The starting design was an antibody Fv modelled against the ribonuclease E inhibitor RraB from Pseudoalteromonas. It sat mainly on its light chain, with CDR-H3 closing in from the side. All structures and binding outcomes here were computed, and no measurement of affinity backs them.

Target sequence: MMEEFPNDDDGRTLKELAQYGIKTGSKIDIEFYCYAKDLTTAKSICDEKFVSDNYETDIFENEEADSSLESISVYFKKNVILNYENVINEQLELNRILSEFGTKCDGWGALIDSPNS

Starting design: VH: QVQLQESGPGLVKPSETLSLTCSISGVSVSDVLLSWIRQSPGKGLEWIGYIQDGETTNYNPSLKSRLTISVDTSKNQFSLKITSVTAADTAVYYCASTQGGVPLLLLYWGQGTPVTVSS VL: EIVLTQSPATLSVSPGGRASLSCRASQSIENFLSWYQQKPGQAPRLVIYGAYFRVTDISPRFSGSRSGTDFNLTISRMQSGDFAVYFCQQSYDDTWTFGQGTKLEIK

This is the structural model for those sequences.
Amino acid sequence: MMEEFPNDDDGRTLKELAQYGIKTGSKIDIEFYCYAKDLTTAKSICDEKFVSDNYETDIFENEEADSSLESISVYFKKNVILNYENVINEQLELNRILSEFGTKCDGWGALIDSPNS
Amino acid sequence: QVQLQESGPGLVKPSETLSLTCSISGVSVSDVLLSWIRQSPGKGLEWIGYIQDGETTNYNPSLKSRLTISVDTSKNQFSLKITSVTAADTAVYYCASTQGGVPLLLLYWGQGTPVTVSS
Amino acid sequence: EIVLTQSPATLSVSPGGRASLSCRASQSIENFLSWYQQKPGQAPRLVIYGAYFRVTDISPRFSGSRSGTDFNLTISRMQSGDFAVYFCQQSYDDTWTFGQGTKLEIK
């Protein structure tokens, strides 16, 4: 069964997931991410009420960054019904908040269950 | 919860047939991809072959002439036979399974069973 | 047959440090690359799939990346449980192959 996906980054991600058998309509953990300029900014993003109310968050410091553009990563995990509309809408809502911090959602992925979860 | 367990003789004589069974619980052998993988100090991890949905087999070409992978749906088991074994077939043998609906990712592994080919 | 070449063979890192492990494919495999962790006496455990995607409960300290046919696994802020052998594996074609492994050991 072939699924039709929009020809953009999100559509390509959905196509890649479908090639692994992770189909649209599945209820699955999605993890979005962005890059923050520093740790203070990353913590402020995670403390935003909309973010803290809707996502499990984590911050990753890259102690050996050779590029100033990717020194701090912020992750946003949420269980969603996987489809293009939901993925787009979550990113739009995140970006409304993230724009106040000079950043944007830079991608996302699905988290498959481990044998221990 | 999907669980896999390998079983079979740990010692096989050269030129004879290596025969292993993997017992599966938590999912039907007909609903997943099931694979044999072996690991040796000389070759590391080597994919042997798989059976998908209890029907379609795919074998590593380097071993294909000596391999049979089959299922027993009544016992929910799948098996491996390698004929004409040599010392090069000495390894730890693992069975592994996909999660239903995610057919390319080996999420569940057995503990492995060592097989030595020695006279 | 698609060959996956891992480097280095052994990498020594202090606890709290950062490891970068390389896997190079002999041809394009798109994003059909997975990373497995194996501790002594245990079966391999899937940690990254699709070049980038973490399995649930794998720490974001684990990060996968790709540039063409070059794939990397980066582990930051190394913890005692991260010292293991790591294998890459491709599922792009009908003949699945593994890299030869990188042993990540305490310095």

Numbering is sequential along each chain. Binder residues are marked heavy or light, and unmarked residues belong to the target.

The site joined a helix bearing Thr13, Glu16, Leu17 and Tyr20 to a strand and loop running from Gly109 to Pro115. CDR-H3 and CDR-L1 gathered around Tyr20, while light Tyr49 and CDR-L2 lay across both segments. Light Arg54, Arg18 and Arg77 formed salt bridges with Glu31, Glu64 and Glu63, respectively. Each round was compared with the reference, meaning the best design up to that point.

In round 1, light Y52R was computed to be favorable. The tyrosine in this CDR-L2 position had made no steady contact, whereas the arginine formed a hydrogen bond to Thr13 and a salt bridge with Glu16. Its long, positively charged side chain probably suited this polar, acidic part of the helix. The variant became the reference.

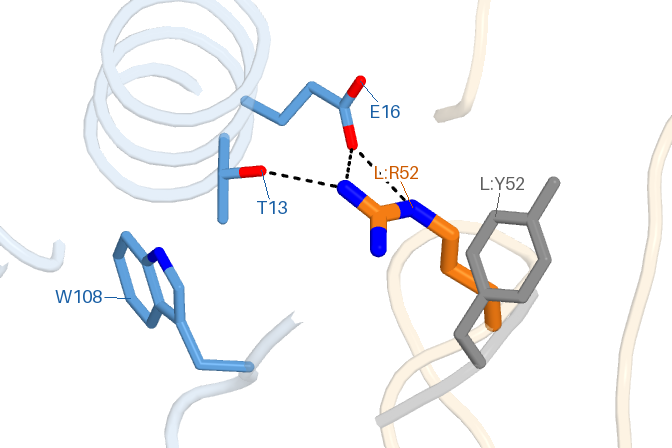
Light Y52R beside target Thr13, Glu16 and Trp108, with the old side chain gray, the new one orange and target residues blue. Each close-up shows one of several predicted models, with close polar atoms joined by dashes; only those that persist from model to model count as bonds in the text.

Round 2 tried heavy L104K, which was computed to be about neutral and was not kept. The leucine in CDR-H3 had packed against Tyr20, and the lysine only grazed it. That packing apparently contributed little, and the new charge found no acidic partner.

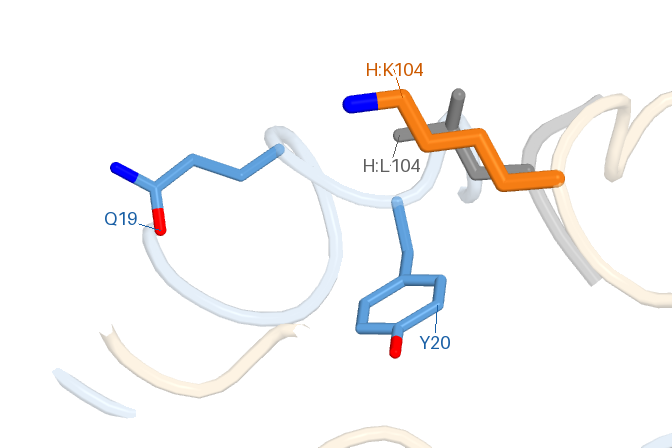
Heavy L104K with target Gln19 and Tyr20.

Light E30T and light Y49V, made together in round 3, were computed to be unfavorable. Light Glu30 had hydrogen-bonded to Gln19, which the threonine did not steadily touch. Light Tyr49, a framework residue, had packed against Leu17, Tyr20, Ile22 and Ile112 while hydrogen-bonding to the Ala110 backbone. Valine, shorter and without a hydroxyl, kept only Tyr20 and Ile112. Either loss could have mattered, and both changes were dropped.

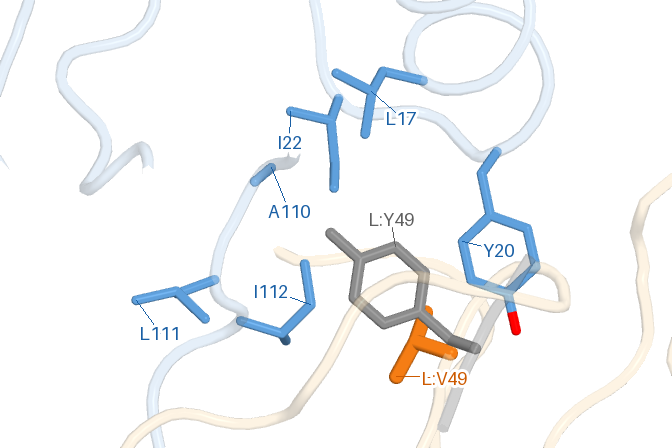
Light Y49V among target Leu17, Tyr20, Ile22, Ala110 and Ile112.

Heavy L107I, in round 4, made no appreciable computed difference. Both leucine and isoleucine packed against Ile112 and Pro115, so this CDR-H3 position seemed indifferent to where the hydrocarbon branched. The reference kept its leucine.

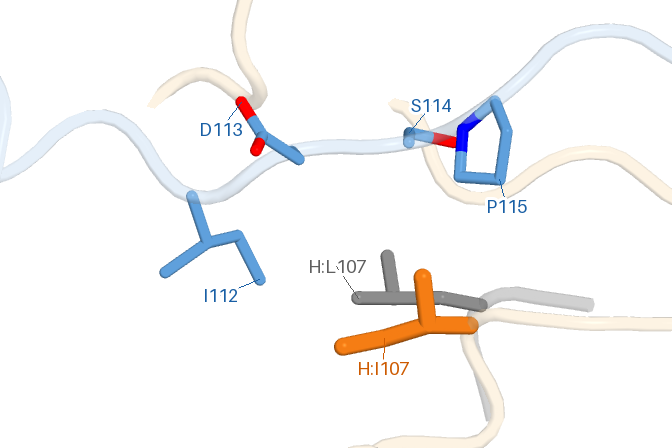
Heavy L107I against the target loop from Ile112 to Pro115.

Round 5 combined heavy L107Q with light T56S, and the pair was computed to be favorable. The glutamine gave up Pro115 but still packed on Ile112, and its amide added a hydrogen bond to the Asp113 backbone. The serine kept the threonine's hydrogen bonds to the Ile112 backbone while losing its packing on Asp113. Nearby, light Arg45 reached Asn116, and the light Leu46 backbone bonded to Ser114. Better polar pairing along the loop was a plausible cause, although this round could not divide the credit. Both changes entered the reference.

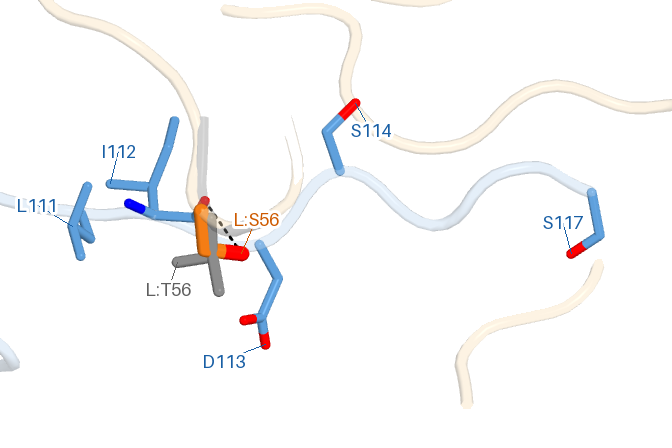
Light T56S beside target Leu111, Ile112, Asp113 and Ser114.

For light Y49R with light F53V, in round 6, the computed outcome was strongly unfavorable. The variant could not be placed reliably on the target, so its contacts were unknown. In the reference, light Phe53 covered Thr13, Glu16, Leu17 and Gly109, next to the patch held by light Tyr49. Exchanging these rings for a charge and a small side chain probably disrupted the hydrophobic center of the interface. Neither change was kept.

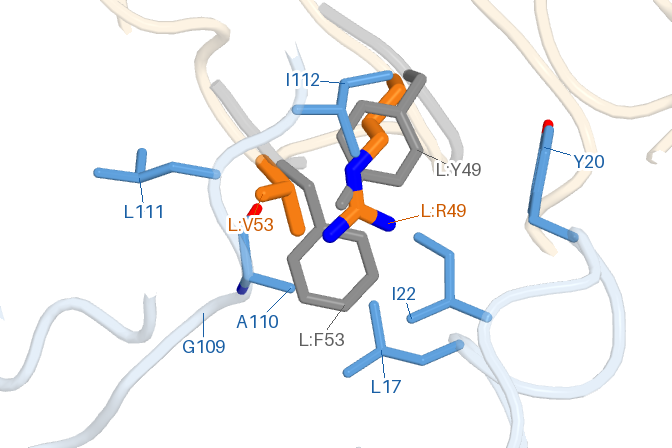
Light Y49R and F53V laid onto the earlier design's pose, near target Leu17, Tyr20, Ile22, Gly109 and Ile112.

Heavy Q99L and heavy P103F were together computed to be favorable in round 7. Heavy Gln99 had only brushed Ile112, and the leucine made no steady contact. Heavy Pro103 had by then been in only light contact with Tyr20 and Gly21, whereas phenylalanine packed on both and formed a backbone-to-backbone hydrogen bond with Tyr20. Replacing proline frees a backbone NH, and the ring offers more surface, which may explain the gain, though neither change was tested alone. Both were carried forward.

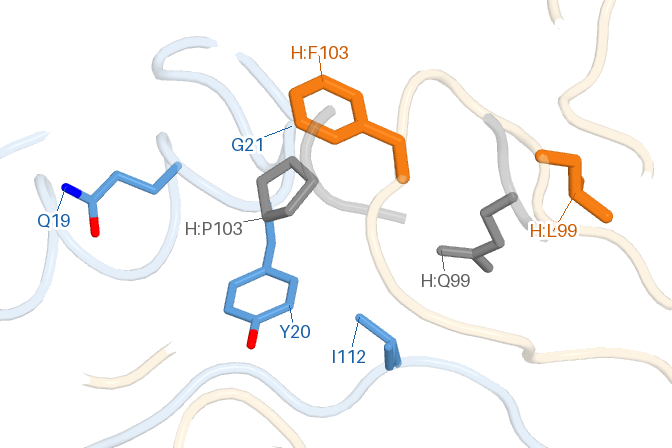
Heavy P103F and Q99L with target Gln19, Tyr20, Gly21 and Ile112.

Round 8 paired light L33F with light Y49L and was computed to be strongly unfavorable. Light position 33 kept its backbone hydrogen bond to Tyr20. Leucine at light 49, like valine earlier, held Tyr20 and Ile112 but lost Leu17, Ile22 and the bond to Ala110. Light Phe32 also slipped off Tyr20, and light Arg45 left the loop. Hydrophobicity alone seemed not to replace the tyrosine, although the added bulk at light 33 may have contributed. The reference stood.

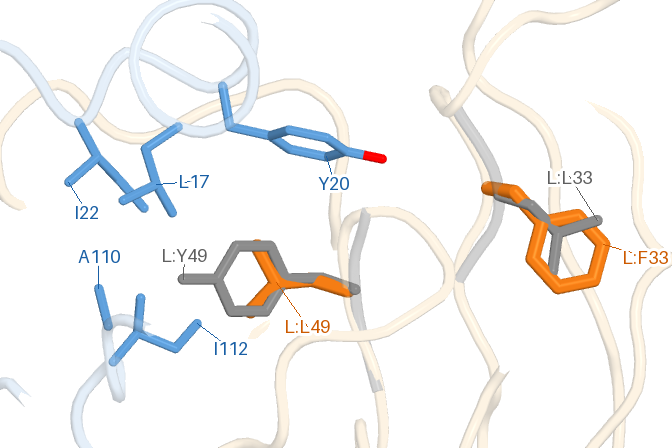
Light Y49L and L33F near target Leu17, Tyr20, Ile22, Ala110 and Ile112.

The reversion heavy Q107L, in round 9, was also computed to be strongly unfavorable and was discarded. Leucine still packed on Ile112 but could not hydrogen-bond to the Asp113 backbone, and the bonds from light Arg45 and light Leu46 to Ser114 disappeared too. This single change isolated the value of the glutamine, whose amide probably helped hold the target loop against both chains.

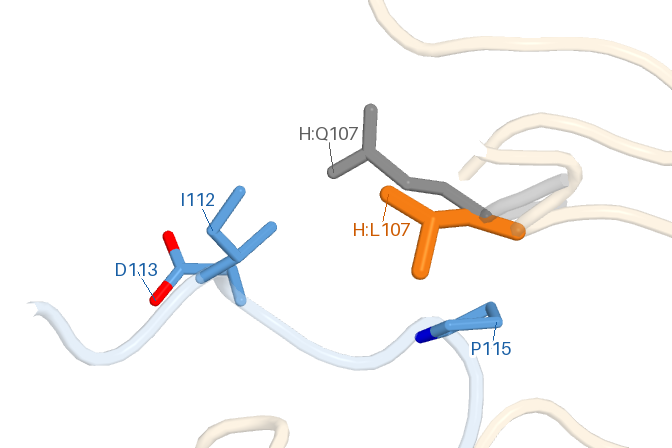
Heavy Q107L beside target Ile112, Asp113 and Pro115.

In round 10, heavy Y108A with light E30G was computed to be unfavorable. Heavy Tyr108 had packed on Asp113 and Pro115, and alanine retained only Pro115. Light Glu30's faint contact with Gln19 vanished, and light Arg45 lost Ser114 and Asn116. Weaker support of the loop or the flexibility of glycine could have been responsible. Both changes were set aside.

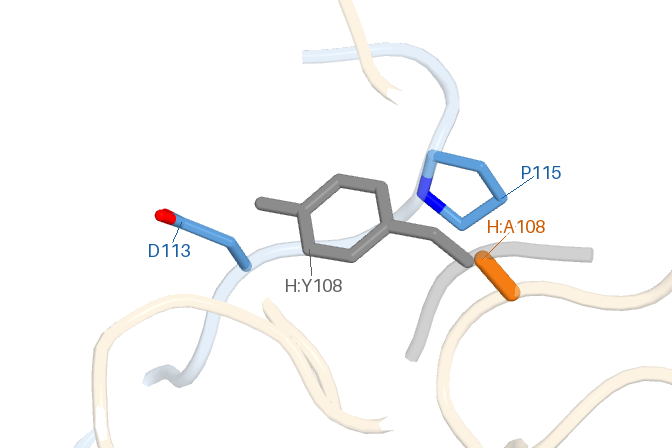
Heavy Y108A with target Asp113 and Pro115.

An unfavorable outcome was computed for round 11, which combined light V55A with light S56T. Light Val55 had packed against Ile112 and Ser114, which the smaller alanine hardly reached. Threonine made the same bonds to the Ile112 backbone as serine. The contacts pointed toward lost packing at light 55, without proving it, and the reference stayed as it was.

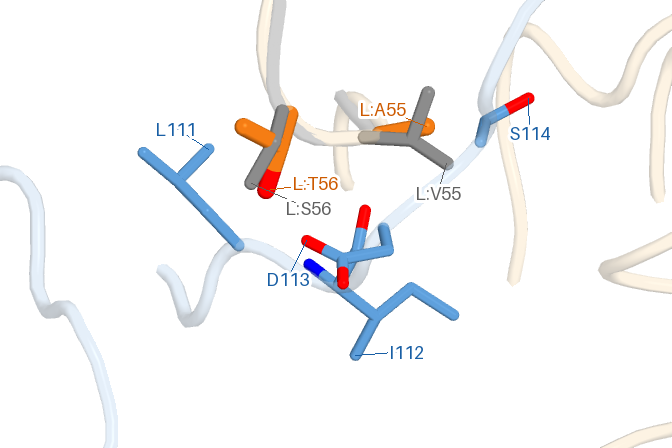
Light S56T and V55A along target Leu111, Ile112, Asp113 and Ser114.

Light F53V and light V55I followed in round 12 and were computed to be strongly unfavorable. Valine at light 53 kept Gly109 but lost Thr13, Glu16 and Leu17, while isoleucine at light 55 preserved the packing on Ile112 and Ser114. Light Tyr49 lost Ile22, and light Arg45 and light Leu46 lost their bonds to Ser114. Removal of the ring was the likelier cause, though crowding by isoleucine could not be excluded. Neither was retained.

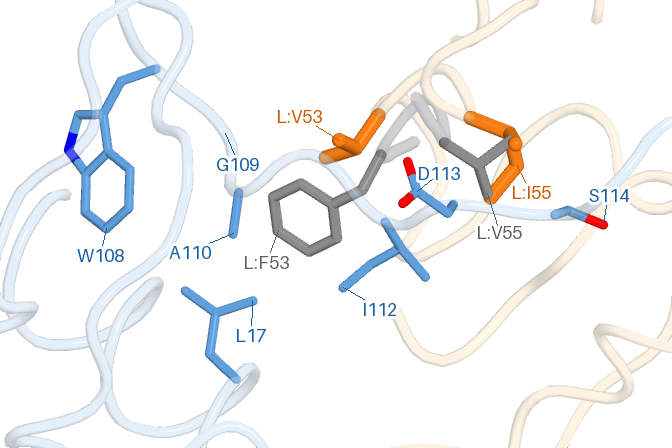
Light F53V and V55I near target Leu17, Gly109, Ile112 and Ser114.

Round 13 introduced light R52N, computed to be unfavorable. The short, neutral asparagine lost both the hydrogen bond to Thr13 and the salt bridge with Glu16, and a new bond from light Asn31 to Glu16 did not make up for them. As in round 1, this position seemed to reward reach combined with positive charge. The arginine stayed.

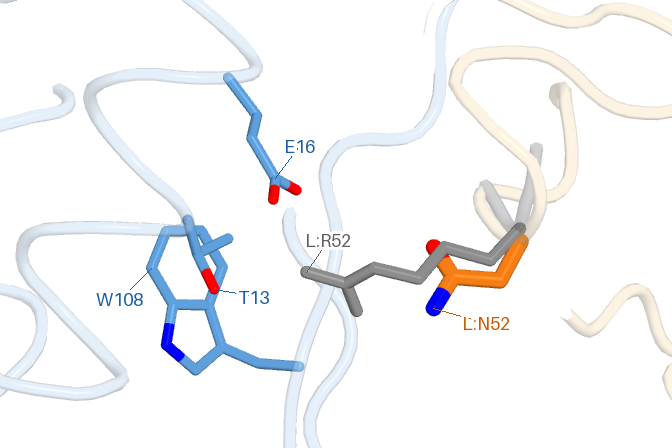
Light R52N with target Thr13, Glu16 and Trp108.

Light F32Q left the computed outcome essentially unchanged in round 14 and was not adopted. The phenylalanine in CDR-L1 had packed on Gln19 and Tyr20, which glutamine merely skimmed. Light Asn31 lost its backbone bond to Tyr20 but bonded to Glu16, and light Glu30 bonded to Gln19. These polar gains may have offset the losses.

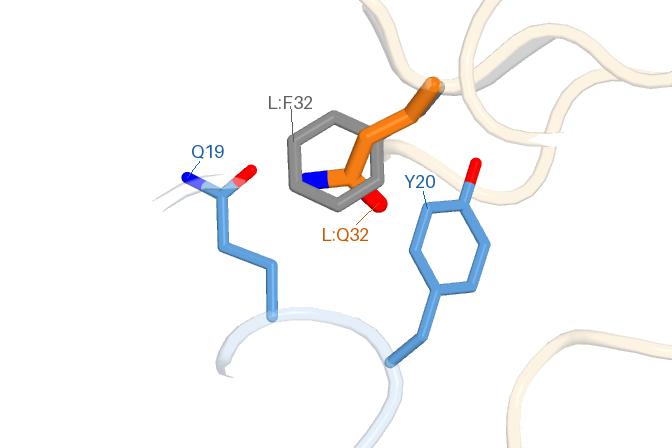
Light F32Q beside target Gln19 and Tyr20.

In round 15, heavy Y108T with light F53Y was computed to be about neutral. The threonine lost Asp113 and scarcely met Pro115, on which heavy Leu99 now packed. Tyrosine at light 53 kept the packing on Thr13, Leu17 and Gly109 and hydrogen-bonded to Glu16. Keeping a ring there seemed compatible with the site, although a gain at one position could have masked a loss at the other. The reference was retained.

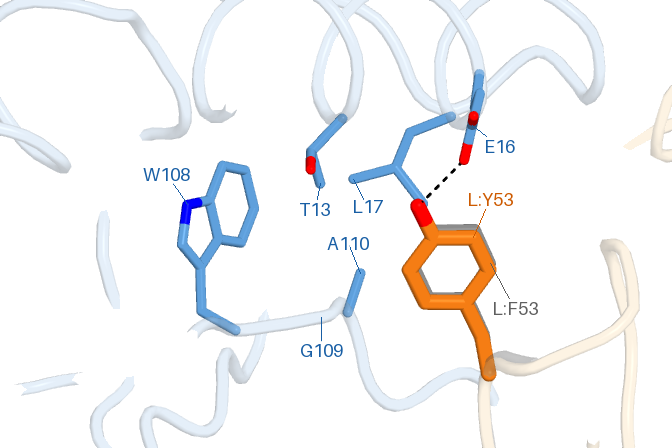
Light F53Y among target Thr13, Glu16, Leu17 and Gly109.

The best design overall was the reference established in round 7, carrying heavy Q99L, P103F and L107Q with light Y52R and T56S. Its predicted binding was far better than that of the start, and its interface was modelled with confidence.

Final design: VH: QVQLQESGPGLVKPSETLSLTCSISGVSVSDVLLSWIRQSPGKGLEWIGYIQDGETTNYNPSLKSRLTISVDTSKNQFSLKITSVTAADTAVYYCASTLGGVFLLLQYWGQGTPVTVSS VL: EIVLTQSPATLSVSPGGRASLSCRASQSIENFLSWYQQKPGQAPRLVIYGARFRVSDISPRFSGSRSGTDFNLTISRMQSGDFAVYFCQQSYDDTWTFGQGTKLEIK

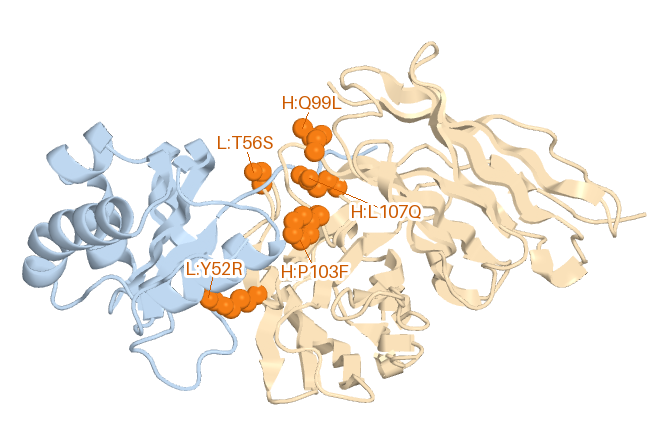
The whole final complex, with the target pale blue, the binder pale orange and side chains that differ from the start shown as orange spheres.

The predictions favored a binder that covered the hydrophobic surface around Leu17, Tyr20, Ile22 and Ile112 and made polar bonds at its edges. The clearest preferences, each isolated by a single change, were a long cationic arginine at light 52 for Thr13 and Glu16, and a glutamine at heavy 107 for the Asp113 backbone. Paired changes suggested tyrosine at light 49, an aromatic ring at light 53, valine at light 55 and phenylalanine at heavy 103. Heavy 104 and light 32 tolerated the polar replacements tried. The predictions argued against losing the rings at light 49 and 53, placing a short neutral side chain at light 52, or leaving heavy 107 purely hydrophobic.